Side-chain replacements in a minibinder against a YwqJ-like deaminase

The surface covered by the binder is a patch of β-strands, rich in valine and bordered by loops, that lies beside the target's N-terminal segment. The target is a YwqJ-like deaminase from Kutzneria sp., possibly one domain of a larger protein, and the binder is a helical miniprotein of 69 residues. Nothing here is tested at the bench: all structures and effects on binding are computed.

Target sequence: MLEAQPSVSANTVGQVTAVSVDRRTGAVWEGANGHPNELADPLHPALQSRYDRVEQMRTEPGNEMHPDQPLGHAEVKAVNASLWERQHLYDEGKLDHAPTEADLPEMRVDNYFPFGPEVRQAPCCANCNVTLDGVPSNAGRFTKYPASNGEFIPE

Starting binder sequence: NLRYYVIGKHLGEFLDVEPADKVAESIIKRVRKLPKSSRRVSFGKALEVAEKSSYVSKKNFEELKELVQ

A model of the two together, with the target as the first chain:
């Protein structure tokens, strides 16, 4: 028998949970903001140049990027999983083309804080703001870390 | 205020637009992996959307309904 409330008591997903939906395939994936050894790995090639840019931006202190590993946050994990599902469907001959970054606007991601008396939307962090640029999110995104140093973009 | 409730509510929003039936299939796979005690709390709202949706097949609606009970 499972624990009485696995969504409450067994939640090891960290402070933020993300859900992605691929509107072309219907794929649904979850990601969790977690320990650094839980990364979006392997990274789908569609995100590679964006990840490279985040890493370059992190070497410049004025950009004020998030100090966490860029592939460790919930939202990039959830979108990366959707890209890999689309890739696998393509490999099986069920889609016309392999996913590229041009396909990202066909996906959605929303993040939230799952704990506490009221569930709150959680904006994408400064790293995921760059990595997932073009993926719509109702929670919005921050441009810097800490969030108070940057702007909040509500889309 | 459960994590699964918000996930289920969010996913339900995609059952009222194309490709709702493909999303419904994905939801069904996920619901099967949940303990039965969590299913209605997590996906009751999505079931309500599926029932009223003209984009979700009757087959997928009925399967989701049976799983969520």
């Amino acid at each position: 028998m499972l624990e009485a409330q696995p969504s409450v008591s067994a939640n090891t997903v960290g402070q933020v949970t993300a859900v992605s939906v691929d509107r072309r395939t219907g794929a649904v994936w979850e990601g969790a903001n977690g320990h650094p050894n839980e990364l979006a790995d392997p990274l789908h090639p569609a995100l590679q140049s964006r990840y490279d840019r985040v890493e370059q931006m992190r070497t410049e202190p004025g950009n004020e990027m998030h100090p966490d590993q860029p592939l460790g946050h919930a939202e990039v994990k959830a979108v990366n999983a959707s890209l890999w599902e689309r890739q696998h469907l393509y490999d099986e001959g069920k889609l016309d083309h392999a996913p590229t970054e041009a396909d990202l606007p066909e996906m959605r991601v929303d993040n939230y804080f799952p704990f506490g008396p009221e569930v709150r939307q959680a904006p994408c962090c400064a790293n995921c703001n760059v990595t997932l640029d073009g993926v719509p999110s109702n929670a919005g995104r921050f441009t810097k870390y800490p969030a108070s140093n940057g702007e909040f973009i509500p889309e | 205020n459960l994590r699964y409730y918000v996930i289920g509510k969010h996913l339900g929003e995609f059952l009222d637009v194309e490709p709702a039936d493909k999303v419904a299939e994905s939801i069904i796979k996920r619901v099967r992996k949940l303990p039965k005690s969590s299913r209605r709390v997590s996906f009751g709202k999505a079931l309500e959307v599926a029932e009223k949706s003209s984009y979700v097949s009757k087959k997928n609606f009925e399967e989701l309904k049976e799983l969520v009970q």

The starting binder cannot be placed on the target with confidence. Each mutant is built on, and compared with, the baseline, meaning the best design up to that point. Replacements always refer to the binder.

The mutant H10F+L11F ranks far better than the start. Both positions lie in helix 1, which now has a defined place on the strands. The binder's F10 rests against target V19, S20, V21, R108, V109 and D110, while its F11 covers target V19, V21, V28 and W29. Large nonpolar rings plausibly suit these valines, although the credit cannot be divided between the replacements. Both enter the baseline.

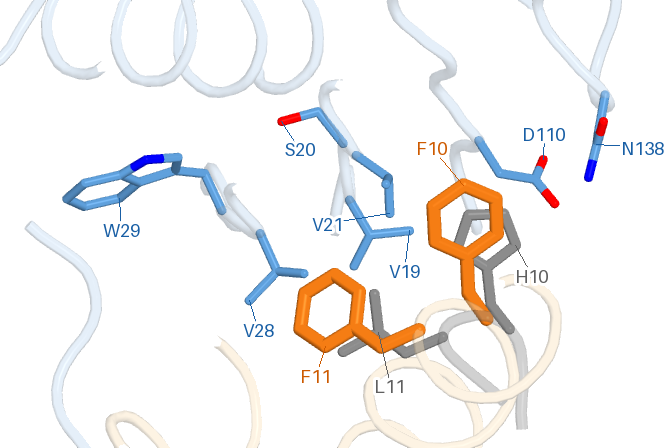
H10F+L11F near target V19, V21, V28, W29 and D110, with old side chains in gray, new ones in orange and target residues in blue. Here and below, any dashes link polar atoms that lie close in one sampled model; the text goes by what most predictions agree on, which may be fewer bonds.

With F10Y, predicted affinity falls sharply. The tyrosine forms a hydrogen bond to target D110 and touches Y112, keeping V19 and V21 but giving up S20, R108 and V109. The added hydroxyl seems to draw the ring out of its seat, at a cost the hydrogen bond does not repay.

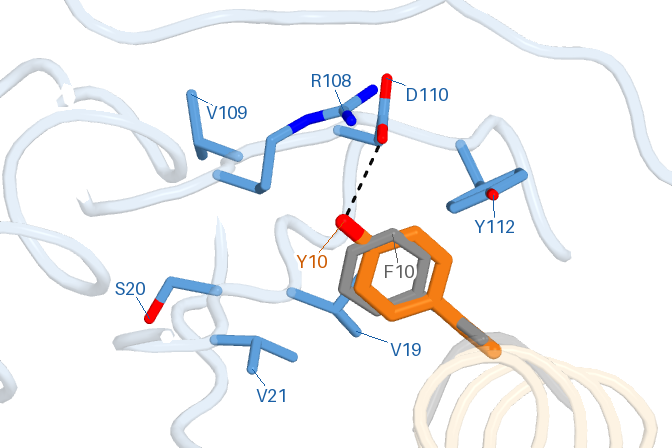
F10Y among target V19, V21, R108, D110 and Y112.

S26A, in helix 2, also ranks much lower. The binder's serine hydrogen-bonds to the backbone of target G26 and lies against V28; with alanine, the complex can no longer be modelled reliably. Alanine lacks the hydroxyl, which suggests that this small polar contact helps to fix the binder in place.

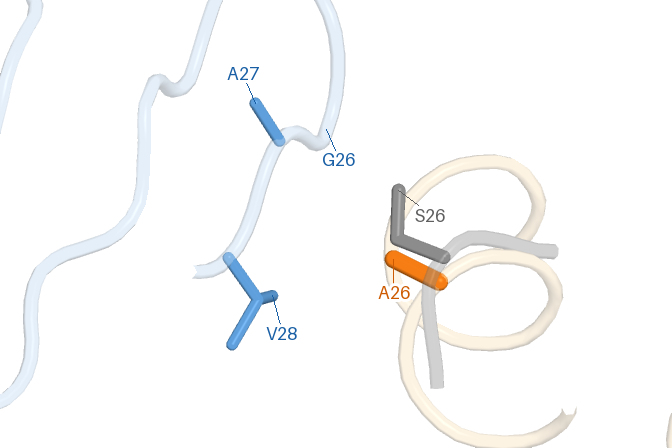
S26A beside target G26, A27 and V28.

The loop replacements L2H+P19V are predicted to impair binding severely. The binder's L2 shares a backbone hydrogen bond with target P114 and leans on E118 and V119, whereas H2 engages only P114. At binder position 19, valine touches target R23 as proline does. The binder shifts, bringing its E13 near the like charge of target D110 and breaking the hydrogen bonds from its N1 and R3 to target V8 and T17, respectively.

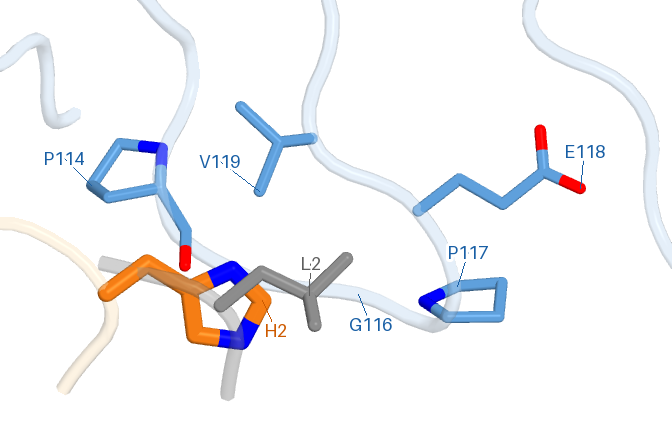
L2H, from L2H+P19V, near target P114, E118 and V119.

L2H alone is predicted to boost binding. The histidine keeps the backbone pairing with target P114 and the contact with V119, packs against P114 and the target's own L2, and adds a hydrogen bond to the backbone of target E3. A ring that both packs and hydrogen-bonds appears to suit this junction of loops, even though binder K22 loses its bond to the backbone of target R24. L2H joins the baseline, and the preceding decline now points to P19V, at least in that combination.

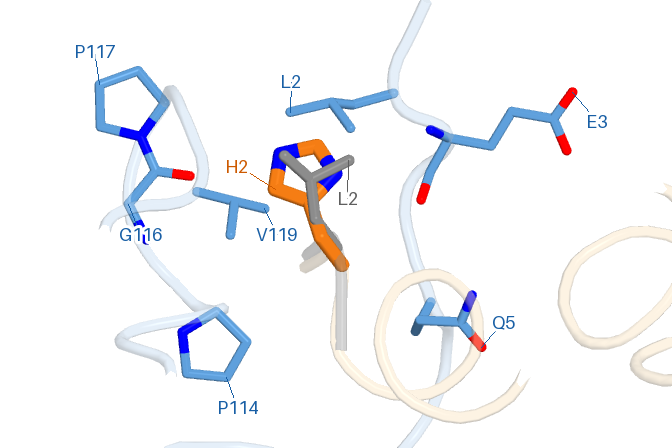
L2H with target L2, E3, P114 and V119.

P19V+K33E ranks far worse than this new baseline. Binder position 33 makes no lasting contact with either side chain, and position 19 still meets target R23. However, the backbone of binder E18 lets go of R23, and binder F10 leaves target V109. Proline restricts the backbone, so removing it may loosen the loop between helices 1 and 2.

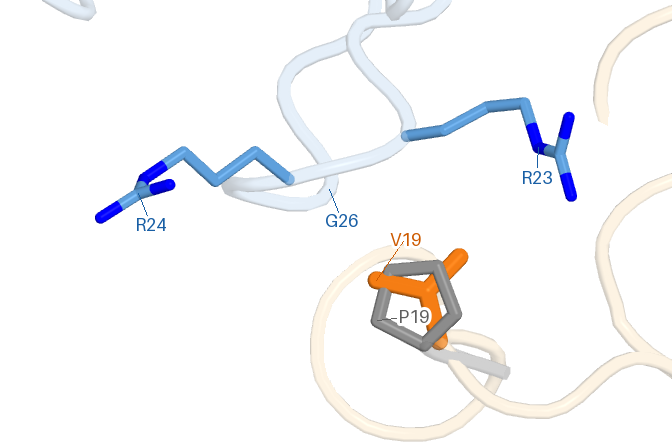
P19V, from P19V+K33E, beside target R23, R24 and G26.

Predicted affinity falls for F11L+R30S. Of the target residues under the binder's F11, leucine reaches only V28. Serine gives up the salt bridge from binder R30 to target E30, instead touching target L2 and hydrogen-bonding to its backbone. The binder's N1 and H2 also lose their hydrogen bonds to target V8 and P114. Either replacement could be responsible.

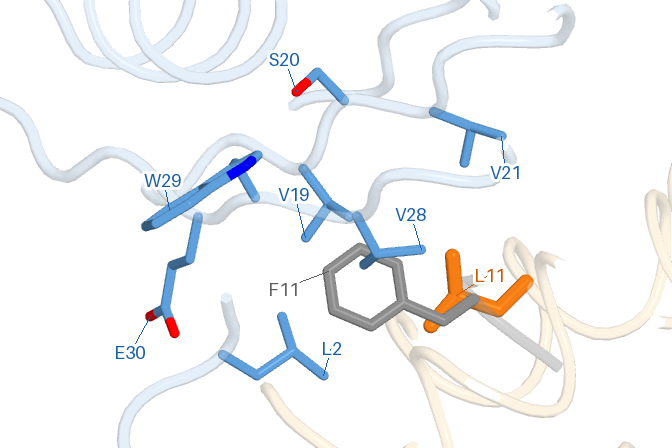
F11L, from F11L+R30S, with target V19, V21, V28 and W29.

A steep drop in rank follows P19V+R30S. The binder's V19 stays on target R23, but the salt bridge to target E30 again disappears, leaving serine against target L2. Binder R3 and Y4 gain hydrogen bonds to target Q5, while R3 loses target T17 and F115. The start of helix 1 thus trades contacts, apparently unfavorably.

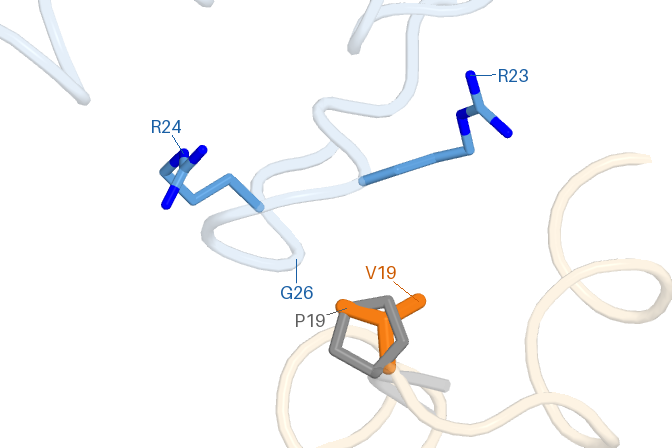
P19V, from P19V+R30S, near target R23, R24 and G26.

E66K is predicted to diminish binding. Neither glutamate nor lysine at this position in helix 4 stays in touch with the target, so the contacts do not explain the result.

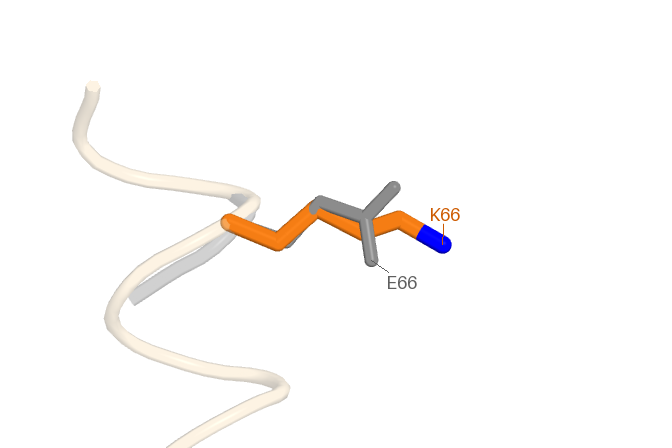
E66K, with no target residue near enough to be drawn.

F11L+E48D ranks lower than the baseline. Binder position 48, in helix 3, makes no persistent contact before or after. Leucine at position 11 again holds target V28 but not V19, V21 or W29, and the hydrogen bonds from the binder's N-terminus to target V8 and P114 break. Lost nonpolar coverage is the more visible explanation, though E48D may contribute.

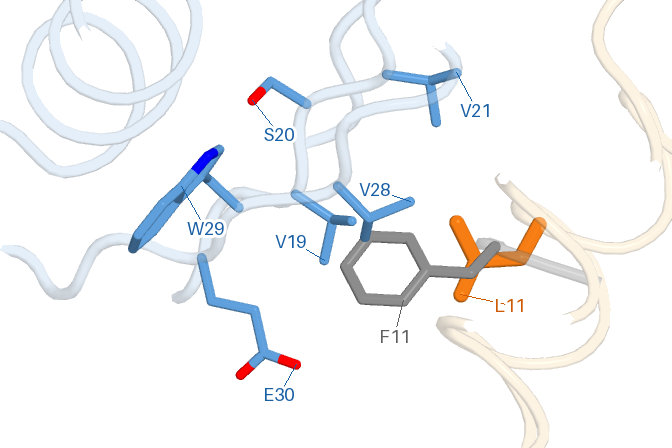
F11L, from F11L+E48D, facing target V19, V21, V28 and W29.

The conservative replacement I27V, in helix 2, ranks worse. Isoleucine only grazes target V28, and the shorter valine actually sits more firmly on it. The binder moves, however: its N1 loses target V8 and F115, and its H2 loses the backbone pairing with P114. Isoleucine may matter more for positioning the helices than for direct contact.

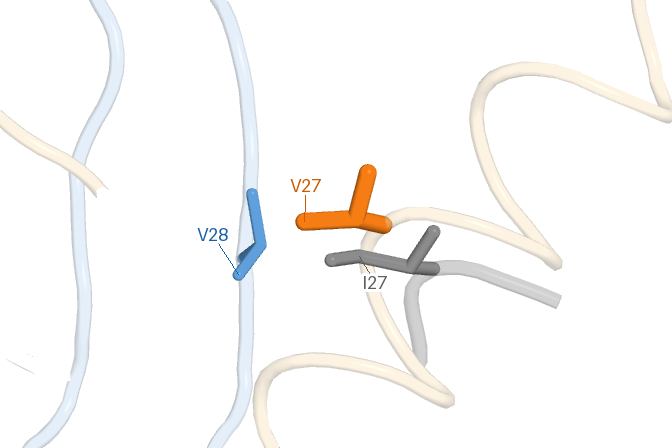
I27V next to target V28.

For F11L+P19V, predicted affinity falls. The binder's V19 extends its contact from target R23 to R24 and G26, but its L11 is again confined to target V28, and the same N-terminal contacts are lost. The decline is milder than in the earlier mutants containing P19V, so the effects of these replacements do not seem simply to add.

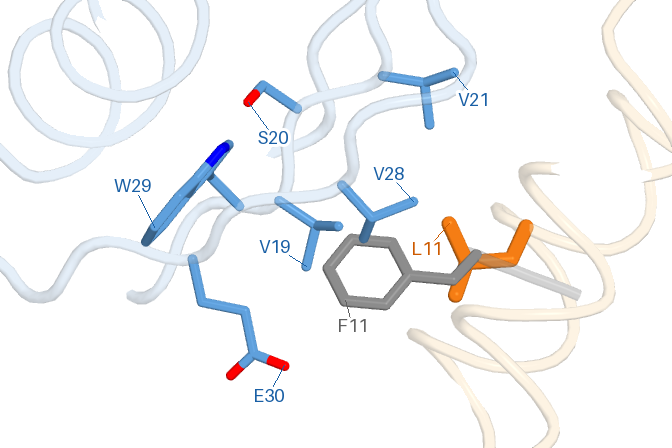
F11L, from F11L+P19V, against target V19, V21, V28 and W29.

F10I is predicted to impair binding greatly. Isoleucine keeps target V19 and picks up Y112, but abandons S20, V21, R108, V109 and D110, and the binder's N-terminus loses its bonds to target V8 and P114. Taken with the tyrosine result, this suggests that neither hydrophobicity nor an aromatic ring suffices: the site favors a flat ring without a polar tip.

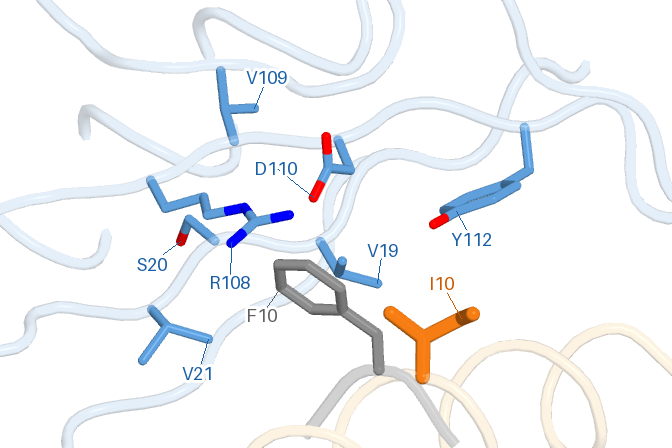
F10I among target V19, V21, R108, D110 and Y112.

P19S ranks far lower. Serine still touches target R23, but the neighboring binder E18 loses its backbone hydrogen bond to that arginine. This mutant isolates position 19, and since serine, valine and proline all reach R23, the advantage of proline probably lies in shaping the loop.

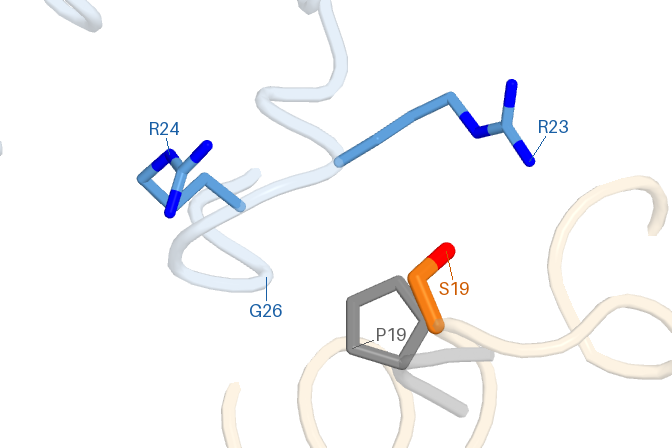
P19S beside target R23, R24 and G26.

E18A+P19V brings a large fall in predicted affinity. The binder's V19 remains on target R23, while A18 has no stable contact, and the N-terminal bonds to target V8 and P114 are lost. Because binder E18 holds R23 through its backbone, which alanine also has, an altered loop conformation is a likelier cause than the missing carboxylate itself.

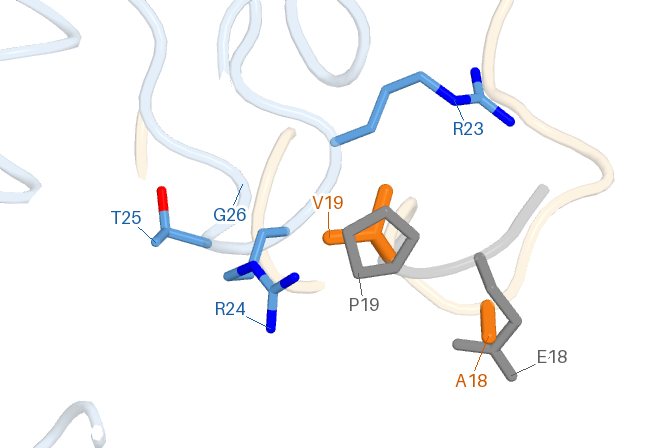
E18A+P19V near target R23, R24, T25 and G26.

K33E alone leaves the rank essentially unchanged, and is not carried forward. Neither side chain at this helix 2 position engages the target steadily. The tolerated charge reversal suggests that P19V accounts for most of the decline in P19V+K33E.

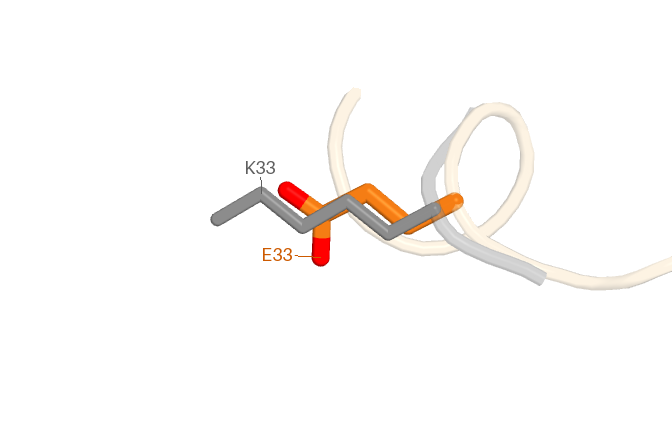
K33E, with no target residue close enough to appear.

F11L+V41I is predicted to diminish binding. Leucine once more retains only target V28, and isoleucine in helix 3 loses the contact that binder V41 makes with target E3. Binder I7 gains target Y112, but the N-terminal bonds to target V8 and P114 break. F11L is never tested alone, yet its recurring loss of coverage in lower-ranking mutants argues for phenylalanine.

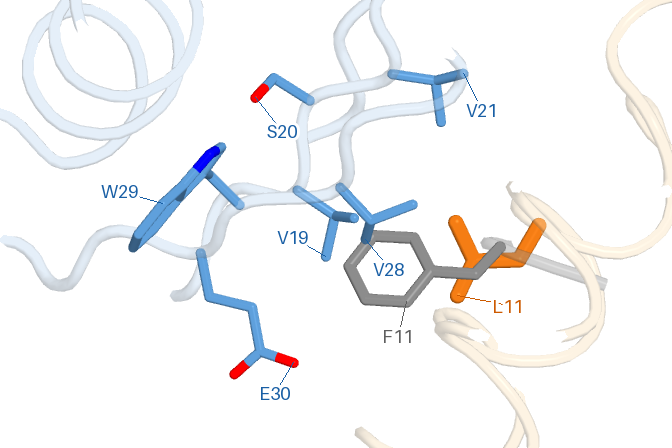
F11L, from F11L+V41I, with target V19, V21, V28 and W29.

The best design overall is L2H+H10F+L11F, which ranks far better than the start and has a confidently predicted interface.

Final binder sequence: NHRYYVIGKFFGEFLDVEPADKVAESIIKRVRKLPKSSRRVSFGKALEVAEKSSYVSKKNFEELKELVQ

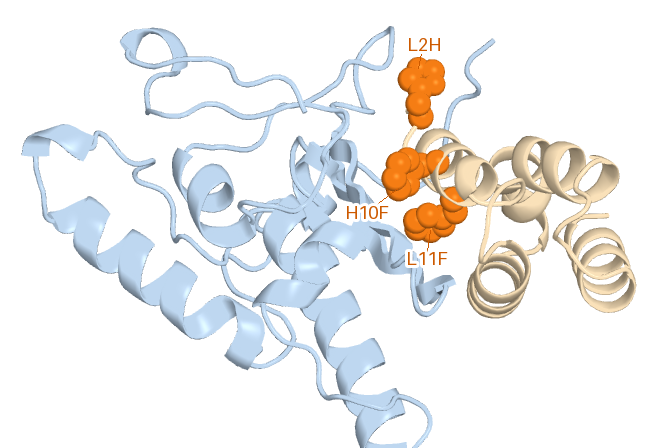
The whole final complex, with the target in pale blue, the binder in pale orange and the side chains of L2H+H10F+L11F as orange spheres.

On this target, the predictions favor a nonpolar helix face laid across the strand valines. At its center are phenylalanines at binder positions 10 and 11, the first spanning target V19–V21 and R108–D110, the second covering V19, V21, V28 and W29. The binder's V6, I7 and F14 extend this face, though they are not varied here.

Around that core, the predictions favor specific polar contacts: histidine at binder position 2, linking the target's N-terminal segment to P114, and serine at 26, bonded to the backbone of target G26. Proline at binder position 19 and isoleucine at 27 appear to preserve the geometry. Arginine at binder position 30 pairs with target E30, although its contribution is never isolated.

The changes to avoid, by these predictions, are tyrosine or isoleucine at binder position 10, alanine at 26, valine at 27, loss of the proline and probably leucine at 11. Many lower-ranking mutants gain a local contact while losing the N-terminal hydrogen bonds, so a replacement is best judged across the whole interface. Positions without target contacts also need care, since reversing the charge is tolerated at binder position 33 but disfavored at 66.